This site on a Flavobacteriales N-acetyltransferase poses a mixed chemical problem: a strand offers backbone hydrogen bonds and hydrophobic side chains, while the neighboring helix is crowded with glutamates and lysines. The binder, a nanobody, has to accommodate both. All structures and outcomes here are computed, and none is measured.

Target: MGNLIINDNTFLRQFEVEIEKDLAKIEYALQDRKIFLTKLIIPSSNSNPDFEETFIREVFEIIKEKNIRIMPTSPQIRKFIKKHKEFKNLLPIGVRL

Starting nanobody: QVQLVESGGGLVQAGGSLRLSCGASGTTDVAYYMGWYRQASGKQRELVASILSGGNANYADSVKGRFTISRDNAKNTVYLQMNSLKPEDTAVYYCKAIEFSGGRFAIYWGQGTQVTVSS

Structure prediction before any mutation:
Amino acid sequence: MGNLIINDNTFLRQFEVEIEKDLAKIEYALQDRKIFLTKLIIPSSNSNPDFEETFIREVFEIIKEKNIRIMPTSPQIRKFIKKHKEFKNLLPIGVRL
Amino acid sequence: QVQLVESGGGLVQAGGSLRLSCGASGTTDVAYYMGWYRQASGKQRELVASILSGGNANYADSVKGRFTISRDNAKNTVYLQMNSLKPEDTAVYYCKAIEFSGGRFAIYWGQGTQVTVSS
């Protein structure tokens, strides 16, 4: 239900979703056709318990379409991949969680 | 405002076929991603098949060789041809589209269409 709008802020190097007057963020760094997902920030104003997983999932879907490998250095994002094996093929070859 | 409308669901015997359609209204832009997801009762929604505007398709292992995704960019419509249906394919099937413009990704979902495969 409901549309999700994710802004790719390439100046700040983060994916953003507005929640009330705050931003949920996934900070990233790009290097050599890899995207390092370094930090997940969910503001306390978020009242949706499913938001974190939804946000990570949609960011992964966006990245999947760009044919870029993911380096998940954020703990929450590593946990997400362990739970959702369908995204393990986005890791660089030989990388294990 | 973009709306996705699924059609083609229904009741079918095992071994049968169905063709799902999903049209996008409220936009003339070609979605860069369209896909089909399904959710069986008590389970999480899962990807079935997806297709990029350029025609590159991806399939879940459970449907490879039986299902075919295609799209008509002029109609902004995605199709799922489902052959050799099994009872385990029973689910609500959802259409998804992603538009990209101005650094923003807008994710849209349809309301779903029921597919029931009886033995």
């Amino acid at each position: 239900m409901g549309n999700l709008i994710i802004n790719d802020n390439t100046f700040l190097r983060q994916f953003e979703v507005e929640i009330e007057k705050d931003l949920a963020k996934i900070e990233y760094a790009l290097q050599d056709r890899k995207i390092f997902l370094t930090k997940l920030i969910i503001p306390s104003s978020n009242s949706n318990p499913d938001f974190e997983e939804t946000f990570i999932r949609e960011v992964f879907e966006i990245i999947k379409e760009k044919n870029i490998r993911i380096m998940p250095t954020s703990p929450q994002i590593r946990k997400f991949i362990k739970k959702h094996k369908e995204f393990k093929n986005l890791l660089p070859i030989g990388v294990r969680l | 405002q973009v709306q996705l409308v699924e059609s083609g669901g229904g009741l079918v015997q095992a071994g049968g076929s169905l063709r799902l359609s999903c049209g996008a209204s409220g936009t003339t832009d070609v979605a860069y991603y369209m896909g089909w997801y399904r959710q069986a009762s008590g389970k999480q929604r899962e990807l079935v098949a997806s297709i990029l505007s350029g025609g590159n398709a991806n399939y879940a292992d459970s449907v490879k060789g039986r299902f075919t995704i295609s799209r008509d960019n002029a109609k902004n419509t995605v199709y799922l041809q489902m052959n050799s249906l099994k009872p385990e394919d029973t689910a609500v099937y959802y259409c998804k589209a992603i538009e990209f413009s101005g650094g923003r990704f807008a994710i849209y979902w349809g309301q779903g269409t029921q597919v029931t495969v009886s033995s």

Numbering is sequential along each chain, with no antibody scheme. Initially, binder G103, F105 and I107 in CDR3 pair backbone to backbone with target D8, I6 and L4. Binder Y32, Y33 and L52 rest against target E65, and binder K96 forms a salt bridge with target E58. Each candidate is compared with the reference, the best design so far.

## Candidate 1: L52K

L52K, in CDR2, is favored by the calculation. Leucine only rests against target E65. Lysine keeps that contact and adds a salt bridge and a hydrogen bond to the glutamate's backbone, which likely explains the gain. This becomes the reference.

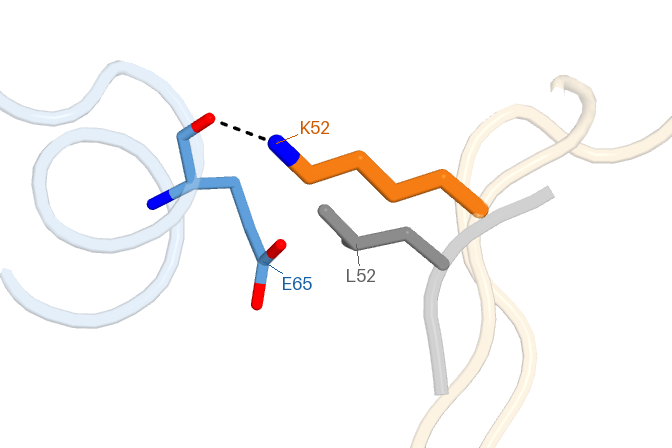
L52K beside target E65, with the old side chain gray, the new one orange and target residues blue. Each close-up shows one of several predicted models, with close polar atoms joined by dashes; the discussion ignores those that don't recur across predictions.

## Candidate 2: Y33Q

Y33Q, in CDR1, leaves computed binding about level. Glutamine lies against target E65 as tyrosine does, so the ring seems dispensable. Binder R104 loses contact with target I5, and the reference stands.

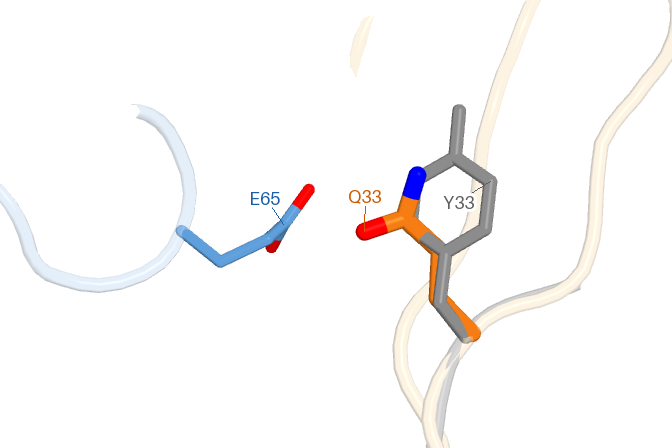
Y33Q beside target E65.

## Candidate 3: G103T

The calculation is indifferent to G103T. Threonine preserves the backbone pairing with target D8 and adds a hydrogen bond to target N7, perhaps worth little where water competes for it. Glycine stays.

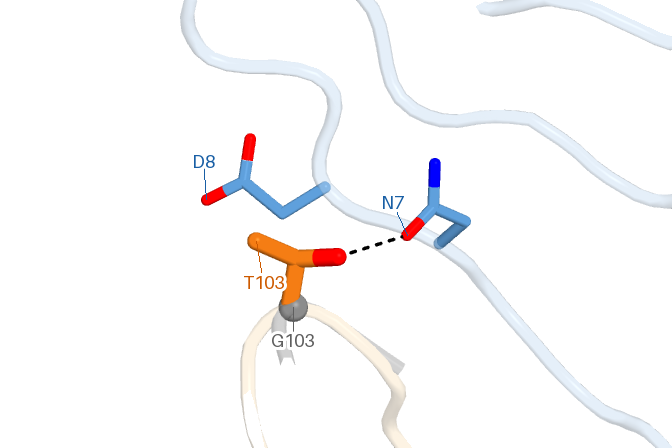
G103T with target N7 and D8.

## Candidate 4: A106I/I107D

With A106I/I107D, computed binding falls sharply, and no reliable pose emerges. In the reference, binder A106 only grazes the strand, while I107 nestles against target L4, I6 and E58. Aspartate would put a negative charge among hydrophobic groups and near a glutamate. That is a plausible cause, though the bulkier I106 may contribute. Neither is kept.

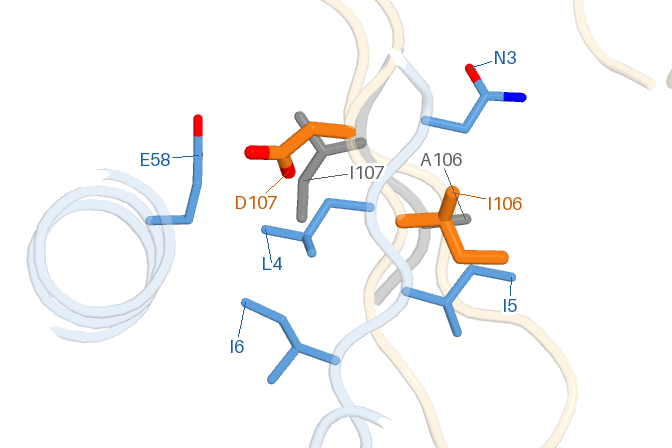
A106I/I107D laid onto the earlier pose, with target N3, L4, I5, I6 and E58.

## Candidate 5: S50A/N58Y/R104Y/I107P

S50A/N58Y/R104Y/I107P is strongly disfavored by the calculation and is discarded. Its pose is too uncertain to read. Proline lacks the backbone NH used in strand pairing, so it could disrupt binder position 107's bond to target L4. The other substitutions, including replacement of R104 against target I5 and N7, cannot be cleared.

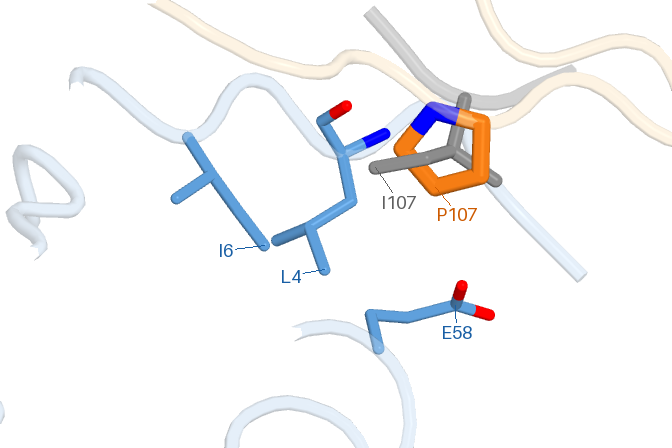
I107P laid onto the earlier pose, with target L4, I6 and E58.

## Candidate 6: F105Y

Computed binding goes up with F105Y. The residue still pairs with the backbone of target I6 and leans on target I62, and its new hydroxyl can reach target K66. That added hydrogen bond probably supplies the benefit. Y105 joins the reference.

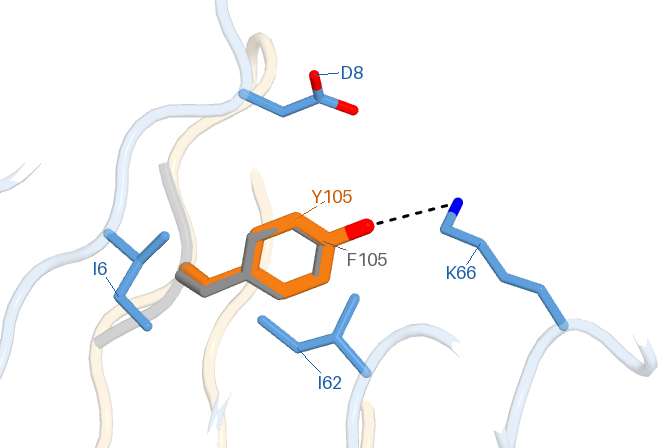
F105Y with target I6, D8, I62 and K66.

## Candidate 7: Y105M/Y108L

Y105M/Y108L sends computed binding far down. Methionine keeps the backbone pairing and touches target I6, D8 and I62, but loses the K66 bond. Binder L108 still meets target N3, where binder W109 gains a backbone hydrogen bond, while binder Y33 leaves target E65. Losing either aromatic ring could be costly, and both tyrosines stay.

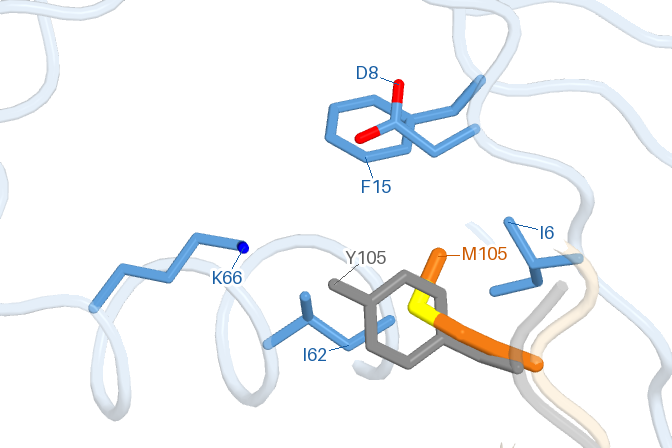
Y105M with target I6, D8, F15, I62 and K66.

## Candidate 8: Y32F/Y105F

The calculation disfavors Y32F/Y105F. Binder F32 sits more firmly on target E65, and F105 touches target D8 and I62, but the hydrogen bond to K66 disappears. This agrees with candidate 6 on the hydroxyl's value, although Y32F may also matter. The reference holds.

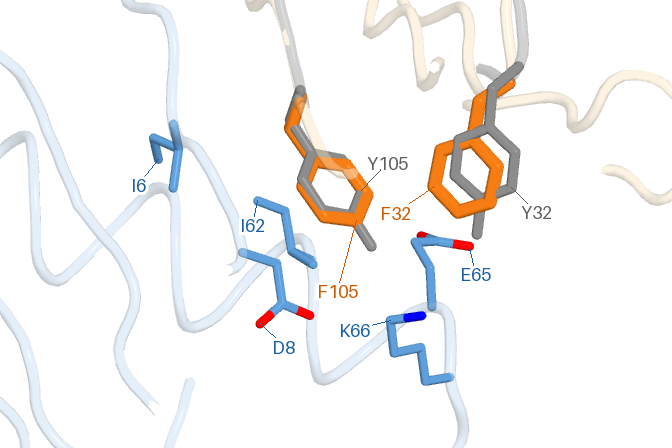
Y32F/Y105F with target I6, D8, I62, E65 and K66.

## Candidate 9: K52R/K96N

Computed binding drops steeply for K52R/K96N, leaving no trustworthy pose. Arginine retains the charge facing target E65, whereas asparagine cannot form K96's salt bridge with target E58. That makes K96N the likelier culprit, without isolating it. Both lysines remain.

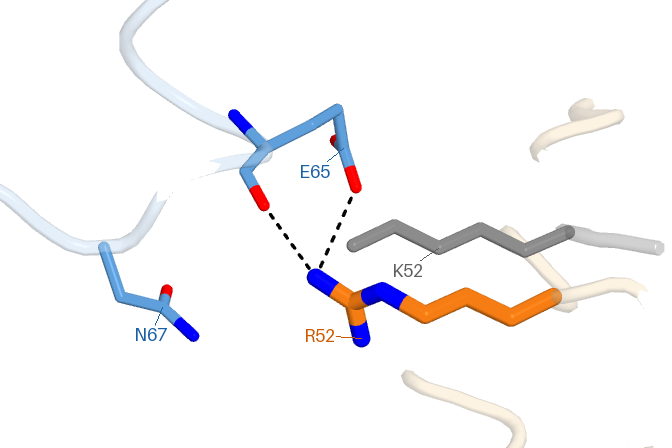
K52R laid near target E65 and N67.

## Candidate 10: Y33R/R104I

Y33R/R104I raises computed binding. Binder R33 adds a salt bridge to the existing contact with target E65, and position 104 shifts from target I5 to N7. Binder W109 gains a backbone hydrogen bond to target N3, while Y105 loses its bond to target K66. Charge pairing and isoleucine's preference for strands could both help. The pair is carried forward.

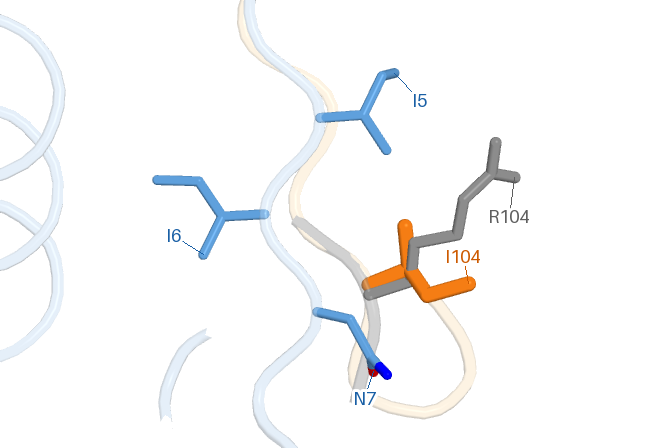
R104I with target I5, I6 and N7.

## Candidate 11: G103Q

G103Q makes no appreciable difference to computed binding. Glutamine keeps the backbone pairing, rests on target D8 and hydrogen bonds to target T10. As with threonine, extra contacts here bring no evident reward, so the reference is unchanged.

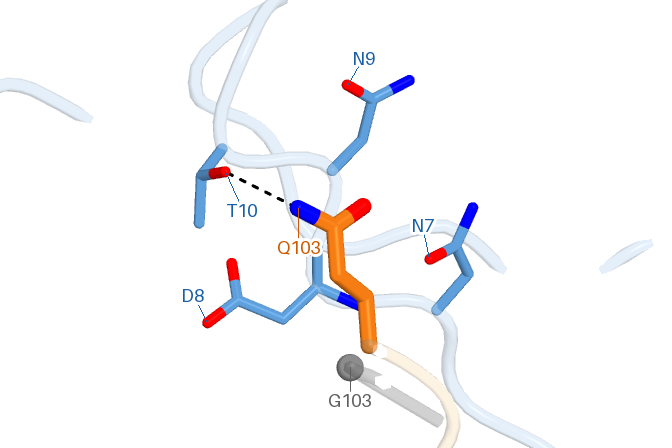
G103Q with target N7, D8, N9 and T10.

## Candidate 12: K52N/N56R

Computed binding goes down with K52N/N56R. Binder N52 touches target E65 without lysine's salt bridge, and position 56 makes no lasting contact before or after. Binder Y32 settles onto E65 and Y105 regains target K66, apparently without compensating. Either substitution may be responsible, and neither is adopted.

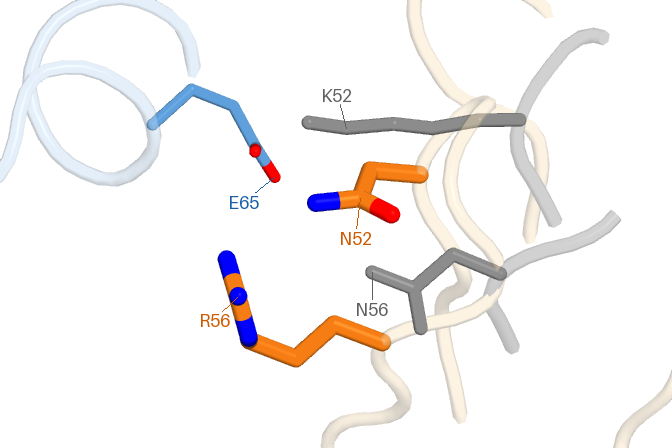
K52N/N56R near target E65.

## Candidate 13: A106T

A106T is disfavored by the calculation. Alanine skims target L4 and I5, and threonine merely adds a brush with N3. Binder W109 loses its backbone hydrogen bond to target N3, suggesting a small disturbance of the strand in this background. Alanine stays.

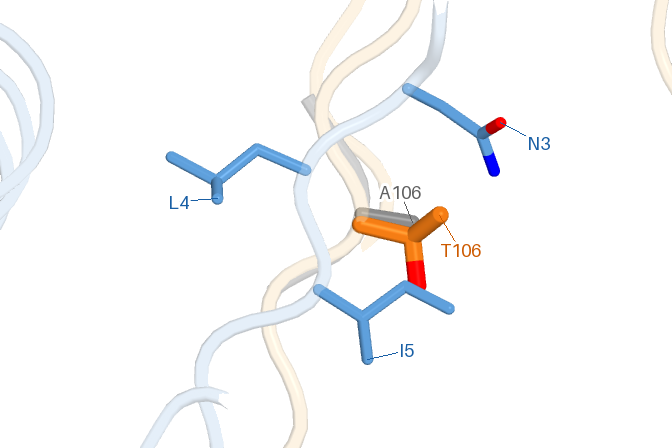
A106T with target N3, L4 and I5.

## Candidate 14: R33K/K52N

The calculation favors R33K/K52N. Where arginine forms a salt bridge only with target E65, binder K33 bridges both E61 and E65 and hydrogen bonds to E61's backbone. Binder N52 trades its salt bridge for a hydrogen bond to E65. Binder Y32 gains contact with target I62 and E65, including a bond to I62's backbone, while binder R45 leaves target M1.

Given candidate 12, the value of N52 may depend on its neighbors. This pair enters the reference.

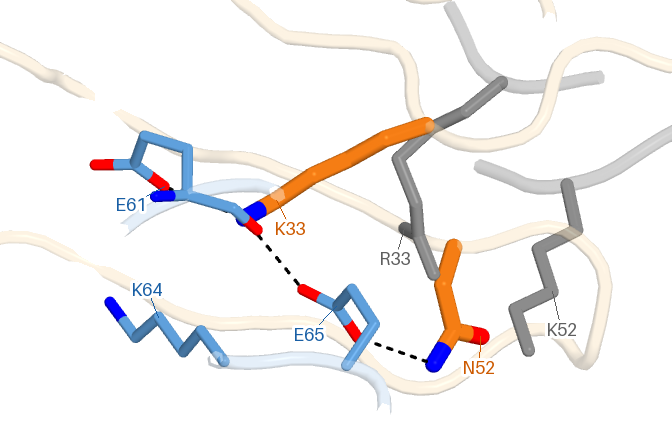
R33K/K52N with target E61, K64 and E65.

## Candidate 15: K33Q/N58A/G103Q/A106T

For K33Q/N58A/G103Q/A106T, computed binding goes up. Binder Q33 replaces the salt bridges with hydrogen bonds to target E61 and E65, so charge here appears optional. Binder Q103 reaches target T10, and binder S50 gains a hydrogen bond to target K64. Binder positions 58 and 106 remain marginal contacts.

Earlier, Q33 and Q103 are each neutral and T106 is disfavored, so the gain seems to depend on context and cannot be assigned to one substitution. All are carried forward.

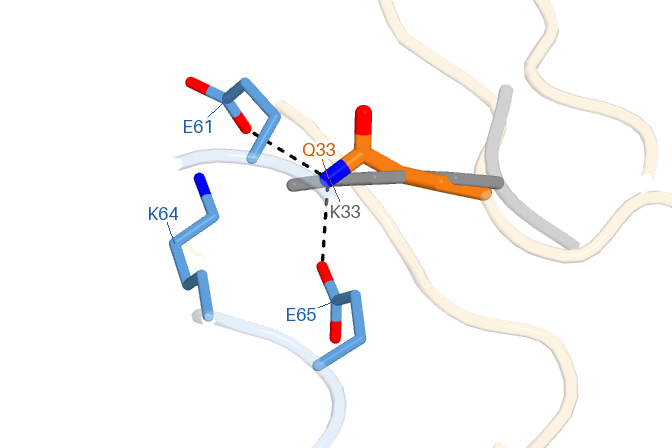
K33Q with target E61, K64 and E65.

## Candidate 16: I98L

I98L, in CDR3, is heavily disfavored by the calculation. Isoleucine only brushes target E58, E61 and I62, while leucine presses on I62. The contacts do not explain the loss, though isoleucine's branching may help shape the loop. I98 is retained.

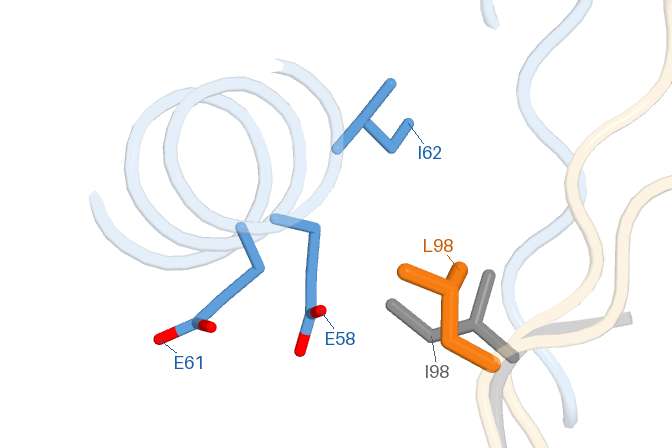
I98L with target E58, E61 and I62.

## What the predictions favor

The best design is candidate 15, with predicted binding far above the start and a confidently modelled interface. It carries Y33Q/L52N/N58A/G103Q/R104I/F105Y/A106T.

Final nanobody: QVQLVESGGGLVQAGGSLRLSCGASGTTDVAYQMGWYRQASGKQRELVASINSGGNAAYADSVKGRFTISRDNAKNTVYLQMNSLKPEDTAVYYCKAIEFSGQIYTIYWGQGTQVTVSS

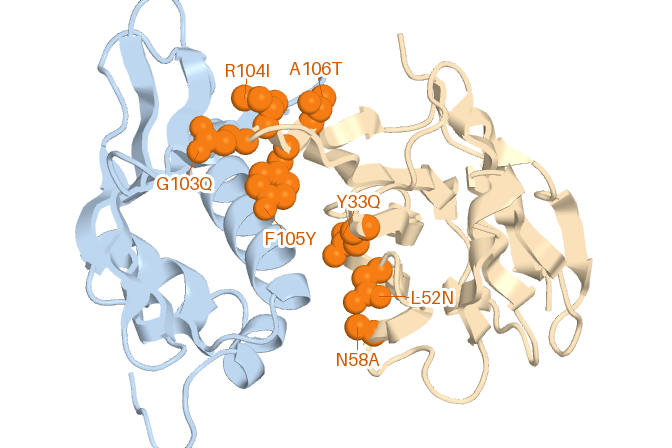
The final complex, with the target pale blue, the binder pale orange and side chains that differ from the start as orange spheres.

Along the strand, the predictions favor backbone pairing from binder positions 103, 105 and 107 to target D8, I6 and L4. Position 103 tolerates several side chains. Position 105 does best with tyrosine, which covers target I62 and can reach K66, and position 107 with hydrophobic isoleucine.

Along the helix, they favor hydrogen bond donors at binder 33 and 52 facing target E61 and E65, with neutral amides serving in the best combination. Binder Y32 lies against target I62, S50 bonds to target K64, and K96 supplies a positive charge opposite target E58.

Avoid leucine at binder 98. Aspartate or proline at 107, loss of the charge at 96 and removal of the rings at 105 and 108 also look risky, although that evidence comes only from combined substitutions.